# Mutating a minibinder against protocatechuate 3,4-dioxygenase subunit alpha

The target was the alpha subunit of protocatechuate 3,4-dioxygenase from Actinomycetota.

Target sequence: MTLTPSQTIGPFFGHALPYSAGPYLVGADDPAGWWLRGRVCDGAGEPVPDALIEIWQADPAGRLDHSAGFRGFGRCPTDEAGDFALHTVKPGPVVGADGLRHAPYLAVTLFARGLLRHLYTRVYFPDEPAANAADPLLNQLPEPQRATLLARQTEDGYAFDIRLQGEHETVFFTS

Starting binder sequence: QLKYDLEKRLEEIEKKKFKNPNEALDFAYEYGYEYIEKYNLNDDEIYEVFKIFLTRVYKKILLQ

This is the structural model for those sequences.
Amino acid sequence: MTLTPSQTIGPFFGHALPYSAGPYLVGADDPAGWWLRGRVCDGAGEPVPDALIEIWQADPAGRLDHSAGFRGFGRCPTDEAGDFALHTVKPGPVVGADGLRHAPYLAVTLFARGLLRHLYTRVYFPDEPAANAADPLLNQLPEPQRATLLARQTEDGYAFDIRLQGEHETVFFTS
Amino acid sequence: QLKYDLEKRLEEIEKKKFKNPNEALDFAYEYGYEYIEKYNLNDDEIYEVFKIFLTRVYKKILLQ
């Protein structure tokens, strides 16, 4: 699993710096905006502080080019409790080159001290059951693994916890 | 200079076919890190460069 060319963790983490407006993919006053909140935990269930959560997404209409000014990209470091928060809107579904409709999702990259390389995953939305059932990536996973990619609805948006190892480890796409 | 190099790297990404999403993301981050070091970018510039590369790579993954 570990890549050979680099065994130094610090250089990659040092280049993935947060930006102060980074958590806001839409402004705080955007009426369609909501919060994605979560916690990063290690295999022992302990918080992972100083991790960096990065998201990328289509705009609400499913457009990928962001030419209409949609930001589409955000970053948020975890705090001492391992918590992160990003403010965004739900992306629209996209028809891929495979001709299949992909459910609304957030592309997530995780950087953390102690990882040899960044990890990739996706967040899917619980209130999109028909789209999720037809999603080509989710359909490749057995149900316990699908569940790790599904956010929970909350009062002000969605919650998504990331577990780096263990029985309920979040699915990461390595290849 | 900086803008020209950015456009050249975006053209390279456009021409490449990626086996899977992880390969594409690795490519974008590798280019971004090299770009950051070459031009000694500040935090705002780093953020914008990664946004540009990642948007192009994700667009390519979904439309390739």
């Amino acid at each position: 699993m570990t890549l050979t060319p680099s065994q130094t963790i610090g250089p990659f983490f040092g280049h993935a710096l947060p930006y102060s407006a980074g958590p806001y993919l839409v402004g705080a006053d955007d009426p369609a905006g909501w919060w994605l909140r979560g916690r990063v935990c290690d295999g022992a269930g302990e918080p992972v502080p100083d991790a960096l959560i990065e998201i990328w997404q289509a705009d609400p209409a499913g457009r990928l080019d962001h030419s209409a000014g949609f930001r589409g990209f955000g970053r948020c470091p975890t705090d001492e409790a391992g918590d992160f928060a990003l403010h965004t809107v739900k992306p629209g579904p996209v028809v891929g080159a495979d001709g299949l409709r992909h459910a609304p999702y957030l592309a997530v990259t995780l950087f953390a001290r102690g990882l040899l390389r960044h990890l990739y995953t996706r967040v899917y939305f619980p209130d999109e059951p028909a789209a999720n059932a037809a999603d080509p990536l989710l359909n490749q996973l057995p149900e316990p693994q699908r569940a790790t990619l599904l956010a929970r609805q909350t009062e002000d948006g969605y919650a998504f916890d990331i577990r780096l190892q263990g029985e309920h480890e979040t699915v990461f796409f390595t290849s | 200079q900086l803008k020209y190099d950015l456009e050249k790297r975006l053209e390279e990404i456009e021409k490449k076919k990626f086996k899977n999403p992880n390969e594409a993301l690795d490519f974008a981050y590798e280019y971004g890190y090299e770009y950051i070091e070459k031009y000694n970018l500040n935090d705002d510039e780093i953020y914008e460069v990664f946004k540009i590369f990642l948007t192009r790579v994700y667009k390519k993954i979904l439309l390739q």

Every structure and every effect on binding described here came from computational prediction, and none was measured.

## The central faces of helices 2 and 3

The first step, L25->Q, changed a leucine in binder helix 2 that rested against target Y120. The mutation was computed to be strongly unfavorable and was dropped. The variant could not be placed reliably on the target, so there were no new contacts to inspect. A polar amide was probably a poor substitute for a hydrocarbon side chain against that ring.

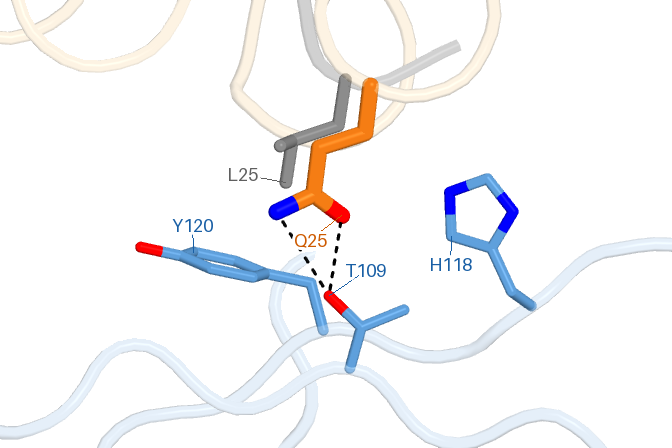
L25->Q, with the old side chain in gray, the new one in orange, and target T109, H118 and Y120 in blue. In every panel, a dashed line is a polar contact in that particular model; the text follows the consensus of the predictions, so the two can differ.

Step 2 combined T55->V and K59->I in helix 3. The threonine had hydrogen-bonded to target W56 and touched H66, while the lysine lay against target L64. By the score, the pair was far inferior to the starting design, and no dependable binding mode emerged. Valine lacks the hydroxyl needed for that hydrogen bond, which may have mattered, although either mutation could have been responsible.

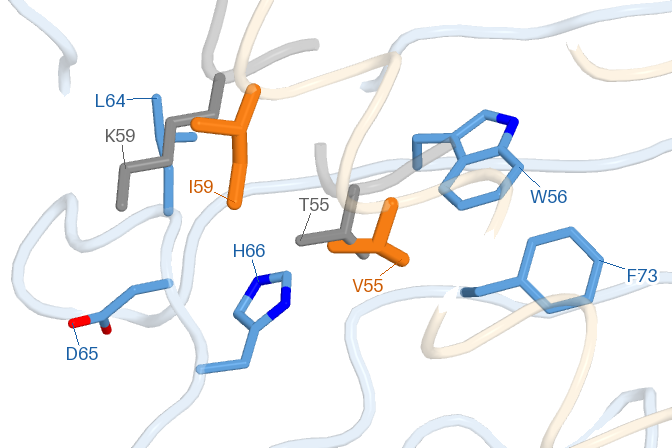
T55->V and K59->I beside target W56, L64, D65, H66 and F73.

In step 3, K51->R replaced a helix 3 lysine that lay along target R71 and F73 and hydrogen-bonded to the R71 backbone. This was computed to be strongly favorable, and the variant became the best design so far. The arginine stayed against F73 without the backbone bond, and binder L25 gained contact with target T109. A flat guanidinium group may suit the neighboring aromatic ring, but the contacts did not fully explain so large a gain.

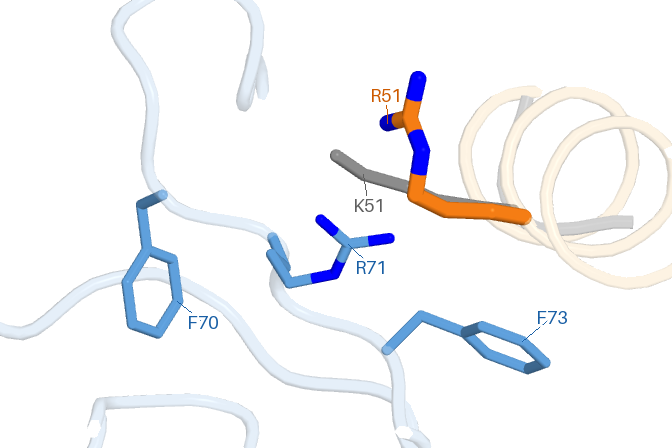
K51->R with target F70, R71 and F73.

## The helix ends and their neighbors

Step 4 made two mutations in helix 3, E48->P and L63->E. The glutamate had only grazed target R71, and the leucine, near the binder's C-terminus, had leaned on target L64. The result was far inferior by the score and gave no trustworthy complex. Proline tends to disrupt a helix, and a carboxylate is a poor partner for leucine, so either mutation or both could have done the damage.

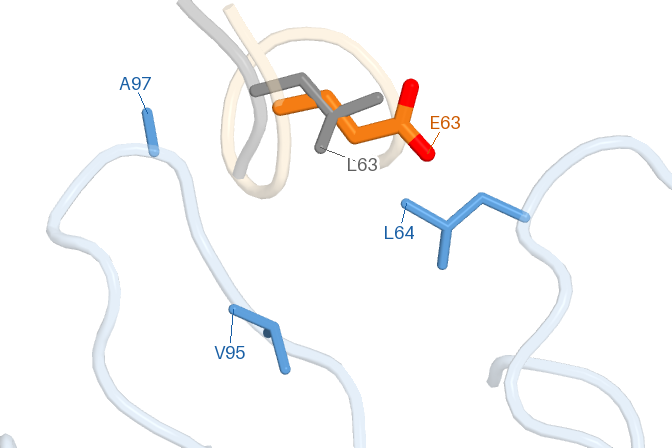
L63->E near target L64, V95 and A97, with the variant superimposed on the earlier design's pose.

Step 5 paired N20->S, in the loop before helix 2, with Y33->F, within that helix. The original residues had touched target S175 and F12, respectively. Together the mutations were computed to be strongly unfavorable, and the variant was set aside. Its position on the target was too uncertain to show why such conservative substitutions cost so much.

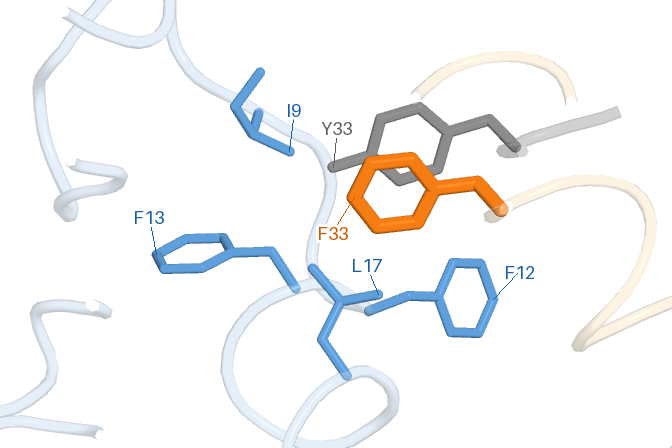
Y33->F among target I9, F12, F13 and L17.

In step 6, D43->G removed a side chain that sat against target A16 at the start of binder helix 3. By the score this was far inferior to the best design so far, and the binder found no convincing placement. Glycine may have both given up the contact and loosened the first turn of the helix, where aspartate is often stabilizing.

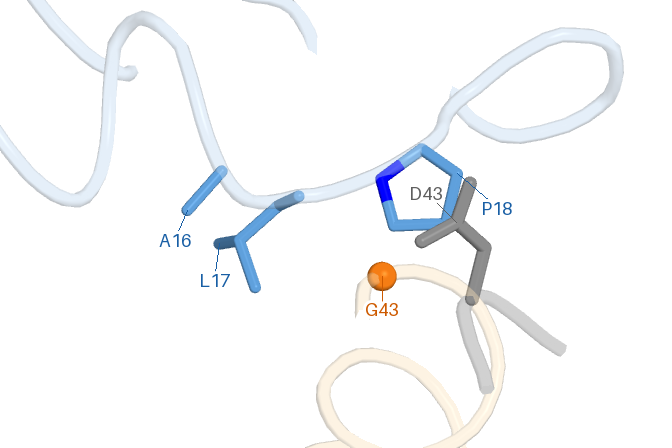
D43->G next to target A16, L17 and P18.

Step 7 introduced D44->E and Y58->H toward opposite ends of helix 3. The aspartate had just brushed target Y19, whereas the tyrosine nestled among target W56, A107 and Y120. The combination was computed to be strongly unfavorable and was discarded. E44 formed a salt bridge with target R71, but H58 retained only W56. The binder also shifted, gaining contacts along helix 3 while its L25 lost target T109 and its Y29 lost both a hydrogen bond to T109 and contact with target H118. The smaller, more polar ring may have underfilled its site, or the new salt bridge may have drawn the binder out of register.

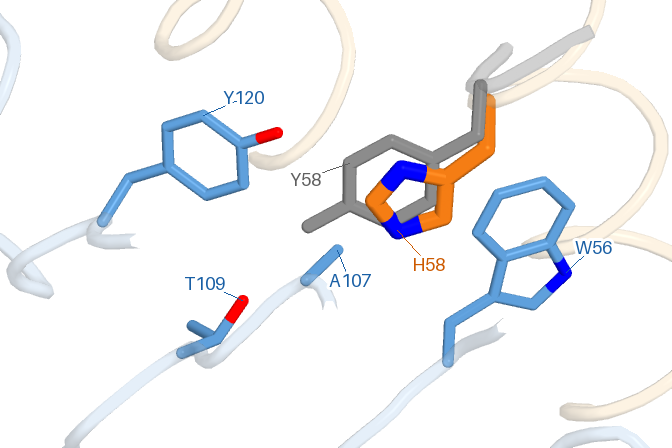
Y58->H with target W56, A107, T109 and Y120.

## Around the target's aromatic patches

Step 8 brought together P21->I, at the start of helix 2, and F50->L, in helix 3. The proline had rested on target Y120, and the phenylalanine had spanned target F12 and F73. The variant was superior by the score, and both mutations were carried forward with R51. I21 kept the Y120 contact and L50 stayed on F73. Binder Y33 gained a hydrogen bond to target R75, while binder Y29 lost contact with target H118. The smaller leucine may have let its neighbors settle, though its effect could not be separated from that of I21.

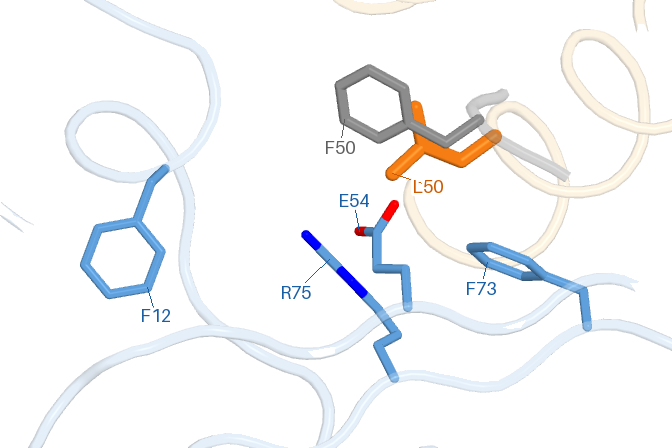
F50->L amid target F12, E54, F73 and R75.

Step 9 took the hydroxyls off two binder tyrosines through Y33->F and Y47->F. Y33 had been hydrogen-bonded to target R75. Y47, in helix 3, had bonded to the backbone of target F73 while lying against G22, R71, F73 and R75. The pair was computed to be favorable and joined the best design so far. F33 now met target F12, and F47 kept the tyrosine's neighbors while adding target Y19 and G74. Binder D43 also reached Y19, and binder D44 hydrogen-bonded to it. With no hydroxyls to satisfy, the rings may have seated more closely. Y33->F had also been part of the unfavorable step 5, so its own contribution remained uncertain and may have depended on context.

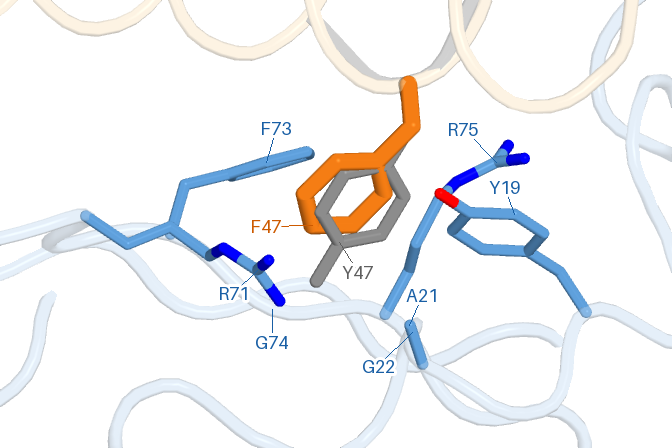
Y47->F surrounded by target Y19, G22, R71, F73, G74 and R75.

In step 10, I36->V shortened a helix 2 residue that had no consistent partner on the target, and K59->V replaced the lysine lying on target L64. This variant was inferior by the score and was not kept. V36 reached target F12, and V59 touched target W56 as well as L64. However, binder D43 and D44 lost their recently gained interactions with target Y19, and binder F47 lost target G74. Both variants with a beta-branched residue at position 59 had fared poorly, perhaps because such residues are less suited to helices, but each carried a second mutation.

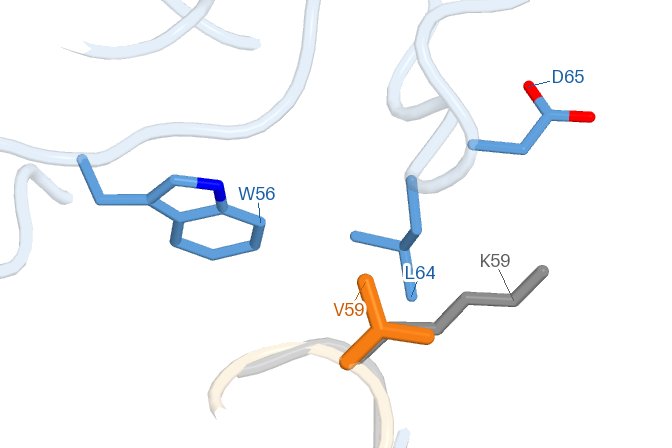
K59->V beside target W56, L64 and D65.

## The binder's C-terminus and the entry to helix 2

Step 11 made the single mutation L63->T, at the leucine that leaned on target L64. It was computed to be roughly neutral, and leucine was retained. Threonine made only glancing contact with target L64 and A97, while binder K59 picked up target D65. Close packing at position 63 therefore seemed dispensable.

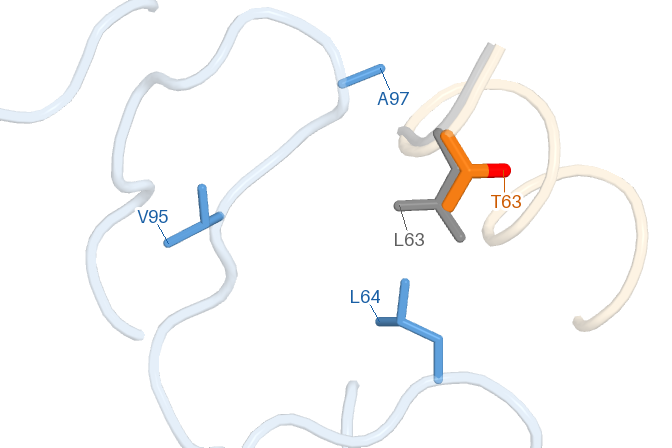
L63->T near target L64, V95 and A97.

Step 12, L62->F, changed the adjacent leucine, which sat against target W56 and L64 and shared a main-chain hydrogen bond with target A97. By the score, phenylalanine was inferior, so leucine stayed. The ring touched target L64, V94, V95, G96 and H102, but the W56 contact and the A97 bond were gone, as was the distant bond from binder D44 to target Y19. The broader contact apparently did not make up for leucine's fit.

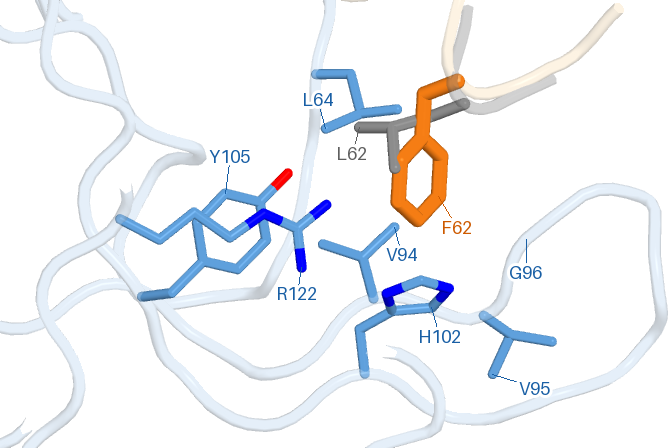
L62->F with target L64, V94, V95, G96 and H102.

In step 13, N20->S was made alone, at the loop residue touching target S175. The variant was about level with the best design so far by the score and was not adopted. Serine preserved the S175 contact, suggesting that either small polar residue would serve. In this background, at least, the mutation did not reproduce the loss seen in step 5.

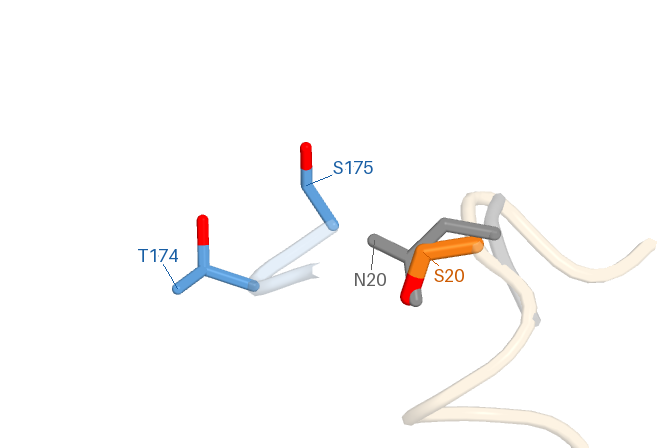
N20->S alongside target T174 and S175.

Step 14, L62->E, put a charge where leucine had met target W56 and L64 and bonded through its backbone to A97. The mutation was computed to be strongly unfavorable and was rejected. Glutamate kept L64 and the A97 bond, and even added a hydrogen bond to target Y105 and a salt bridge with target R122. It lost W56, however, and binder D44 again lost its bond to target Y19. The new polar interactions probably failed to repay the cost of stripping water from a carboxylate.

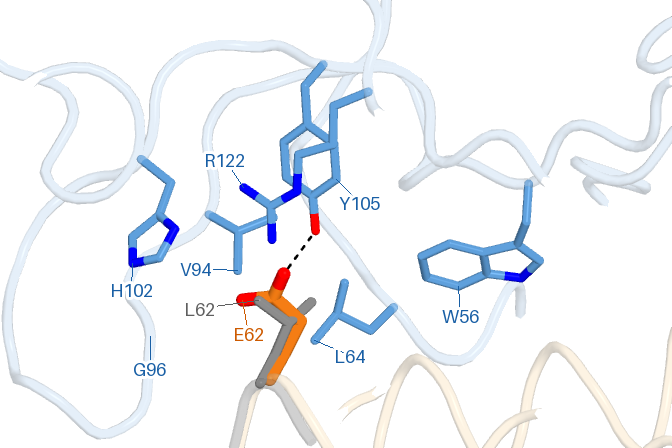
L62->E among target W56, L64, Y105 and R122.

In step 15, N22->V replaced an asparagine early in helix 2 that hydrogen-bonded to target H118 and to the backbone of target F173. Valine proved far inferior by the score, and asparagine remained. The new side chain touched target Y120, F173, T174 and S175 but could form neither bond. Binder L25 came away from target T109 and H118, and binder D43 from target Y19. The amide had likely helped hold helix 2 in register.

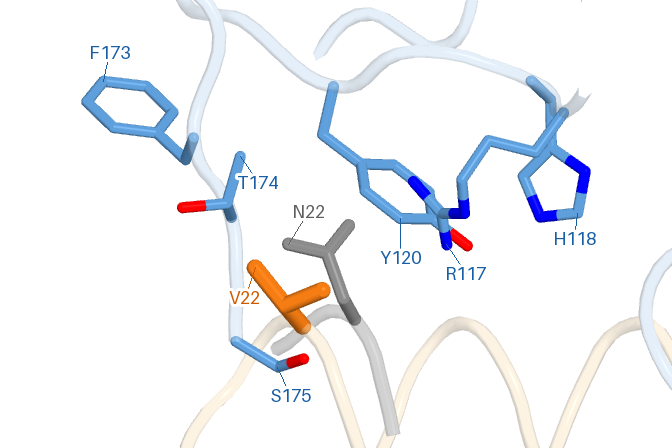
N22->V with target H118, Y120, F173, T174 and S175.

Step 16, L62->Y, again replaced the leucine that lay on target W56 and L64. Tyrosine was computed to be unfavorable and was not carried forward. It kept L64 and the backbone bond to target A97, reached target V94 and H102, and hydrogen-bonded to target Y105, while binder L63 slipped off L64. Like phenylalanine and glutamate, it lost W56 and came with the loss of the bond between binder D44 and target Y19. This pattern suggested that leucine's particular fit mattered more than extra reach.

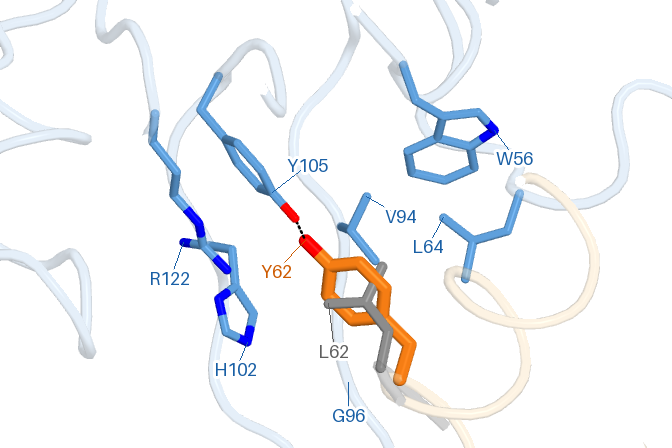
L62->Y beside target W56, L64, V94, H102 and Y105.

Step 17 combined I21->M and E23->W in helix 2, where the isoleucine rested on target Y120 and the glutamate only skimmed target R117. The pair was inferior by the score and was dropped. Methionine kept Y120, tryptophan found no lasting partner, and binder D43 and D44 lost their respective packing and hydrogen bond with target Y19. Trading a soluble, helix-friendly glutamate for an unpartnered ring may have hurt, but the local contacts offered no clear explanation.

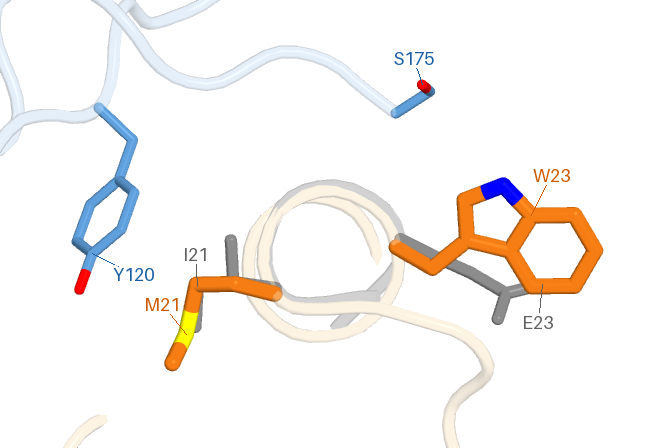
I21->M and E23->W with target Y120 and S175.

## The interface as a whole

The best design overall was the one from step 9, carrying P21->I, Y33->F, Y47->F, F50->L and K51->R. It was far superior to the start by the score, and its interface was predicted with confidence.

Final binder sequence: QLKYDLEKRLEEIEKKKFKNINEALDFAYEYGFEYIEKYNLNDDEIFEVLRIFLTRVYKKILLQ

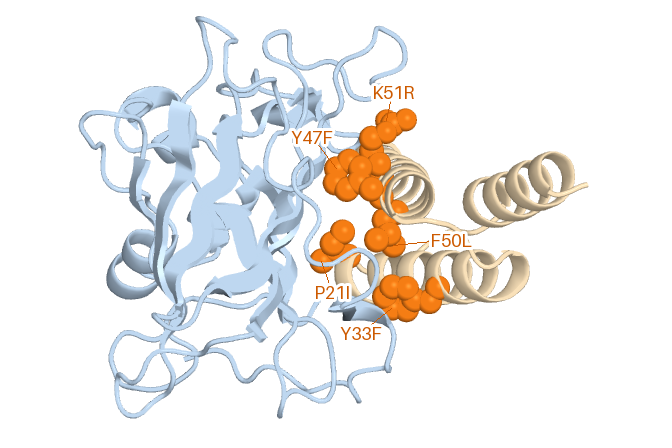
The whole final complex, with the target in pale blue, the binder in pale orange and the side chains that differ from the start as orange spheres.

On binder helix 2, the predictions favored nonpolar packing framed by well-placed polar groups. Aliphatic I21 and L25 covered target Y120, F33 met target F12, and the N22 amide bonded to target H118 and F173. Binder D26 paired with target R117, and binder Y29 bonded to target E54 and T109, although neither binder residue was varied.

On helix 3, they favored aromatic F47, aliphatic L50 and an arginine at 51 around target F73. Farther along, the hydroxyl of T55, the large ring of Y58 and a leucine at 62 gathered around target W56, with K59 on target L64. At the start of the helix, D43 and D44 engaged the target's A16 and Y19 region. Single mutations gave the firmest support for N22, L25, D43, R51 and L62, while binder positions 20 and 63 tolerated small polar replacements.

The predictions argued against glutamine at binder position 25, valine at 22, glycine at 43, and aromatic or acidic residues at 62. Less certainly, they also discouraged proline within helix 3 and beta-branched residues at 59. Added contacts, even salt bridges, often accompanied weaker predicted binding when the existing fit was disturbed.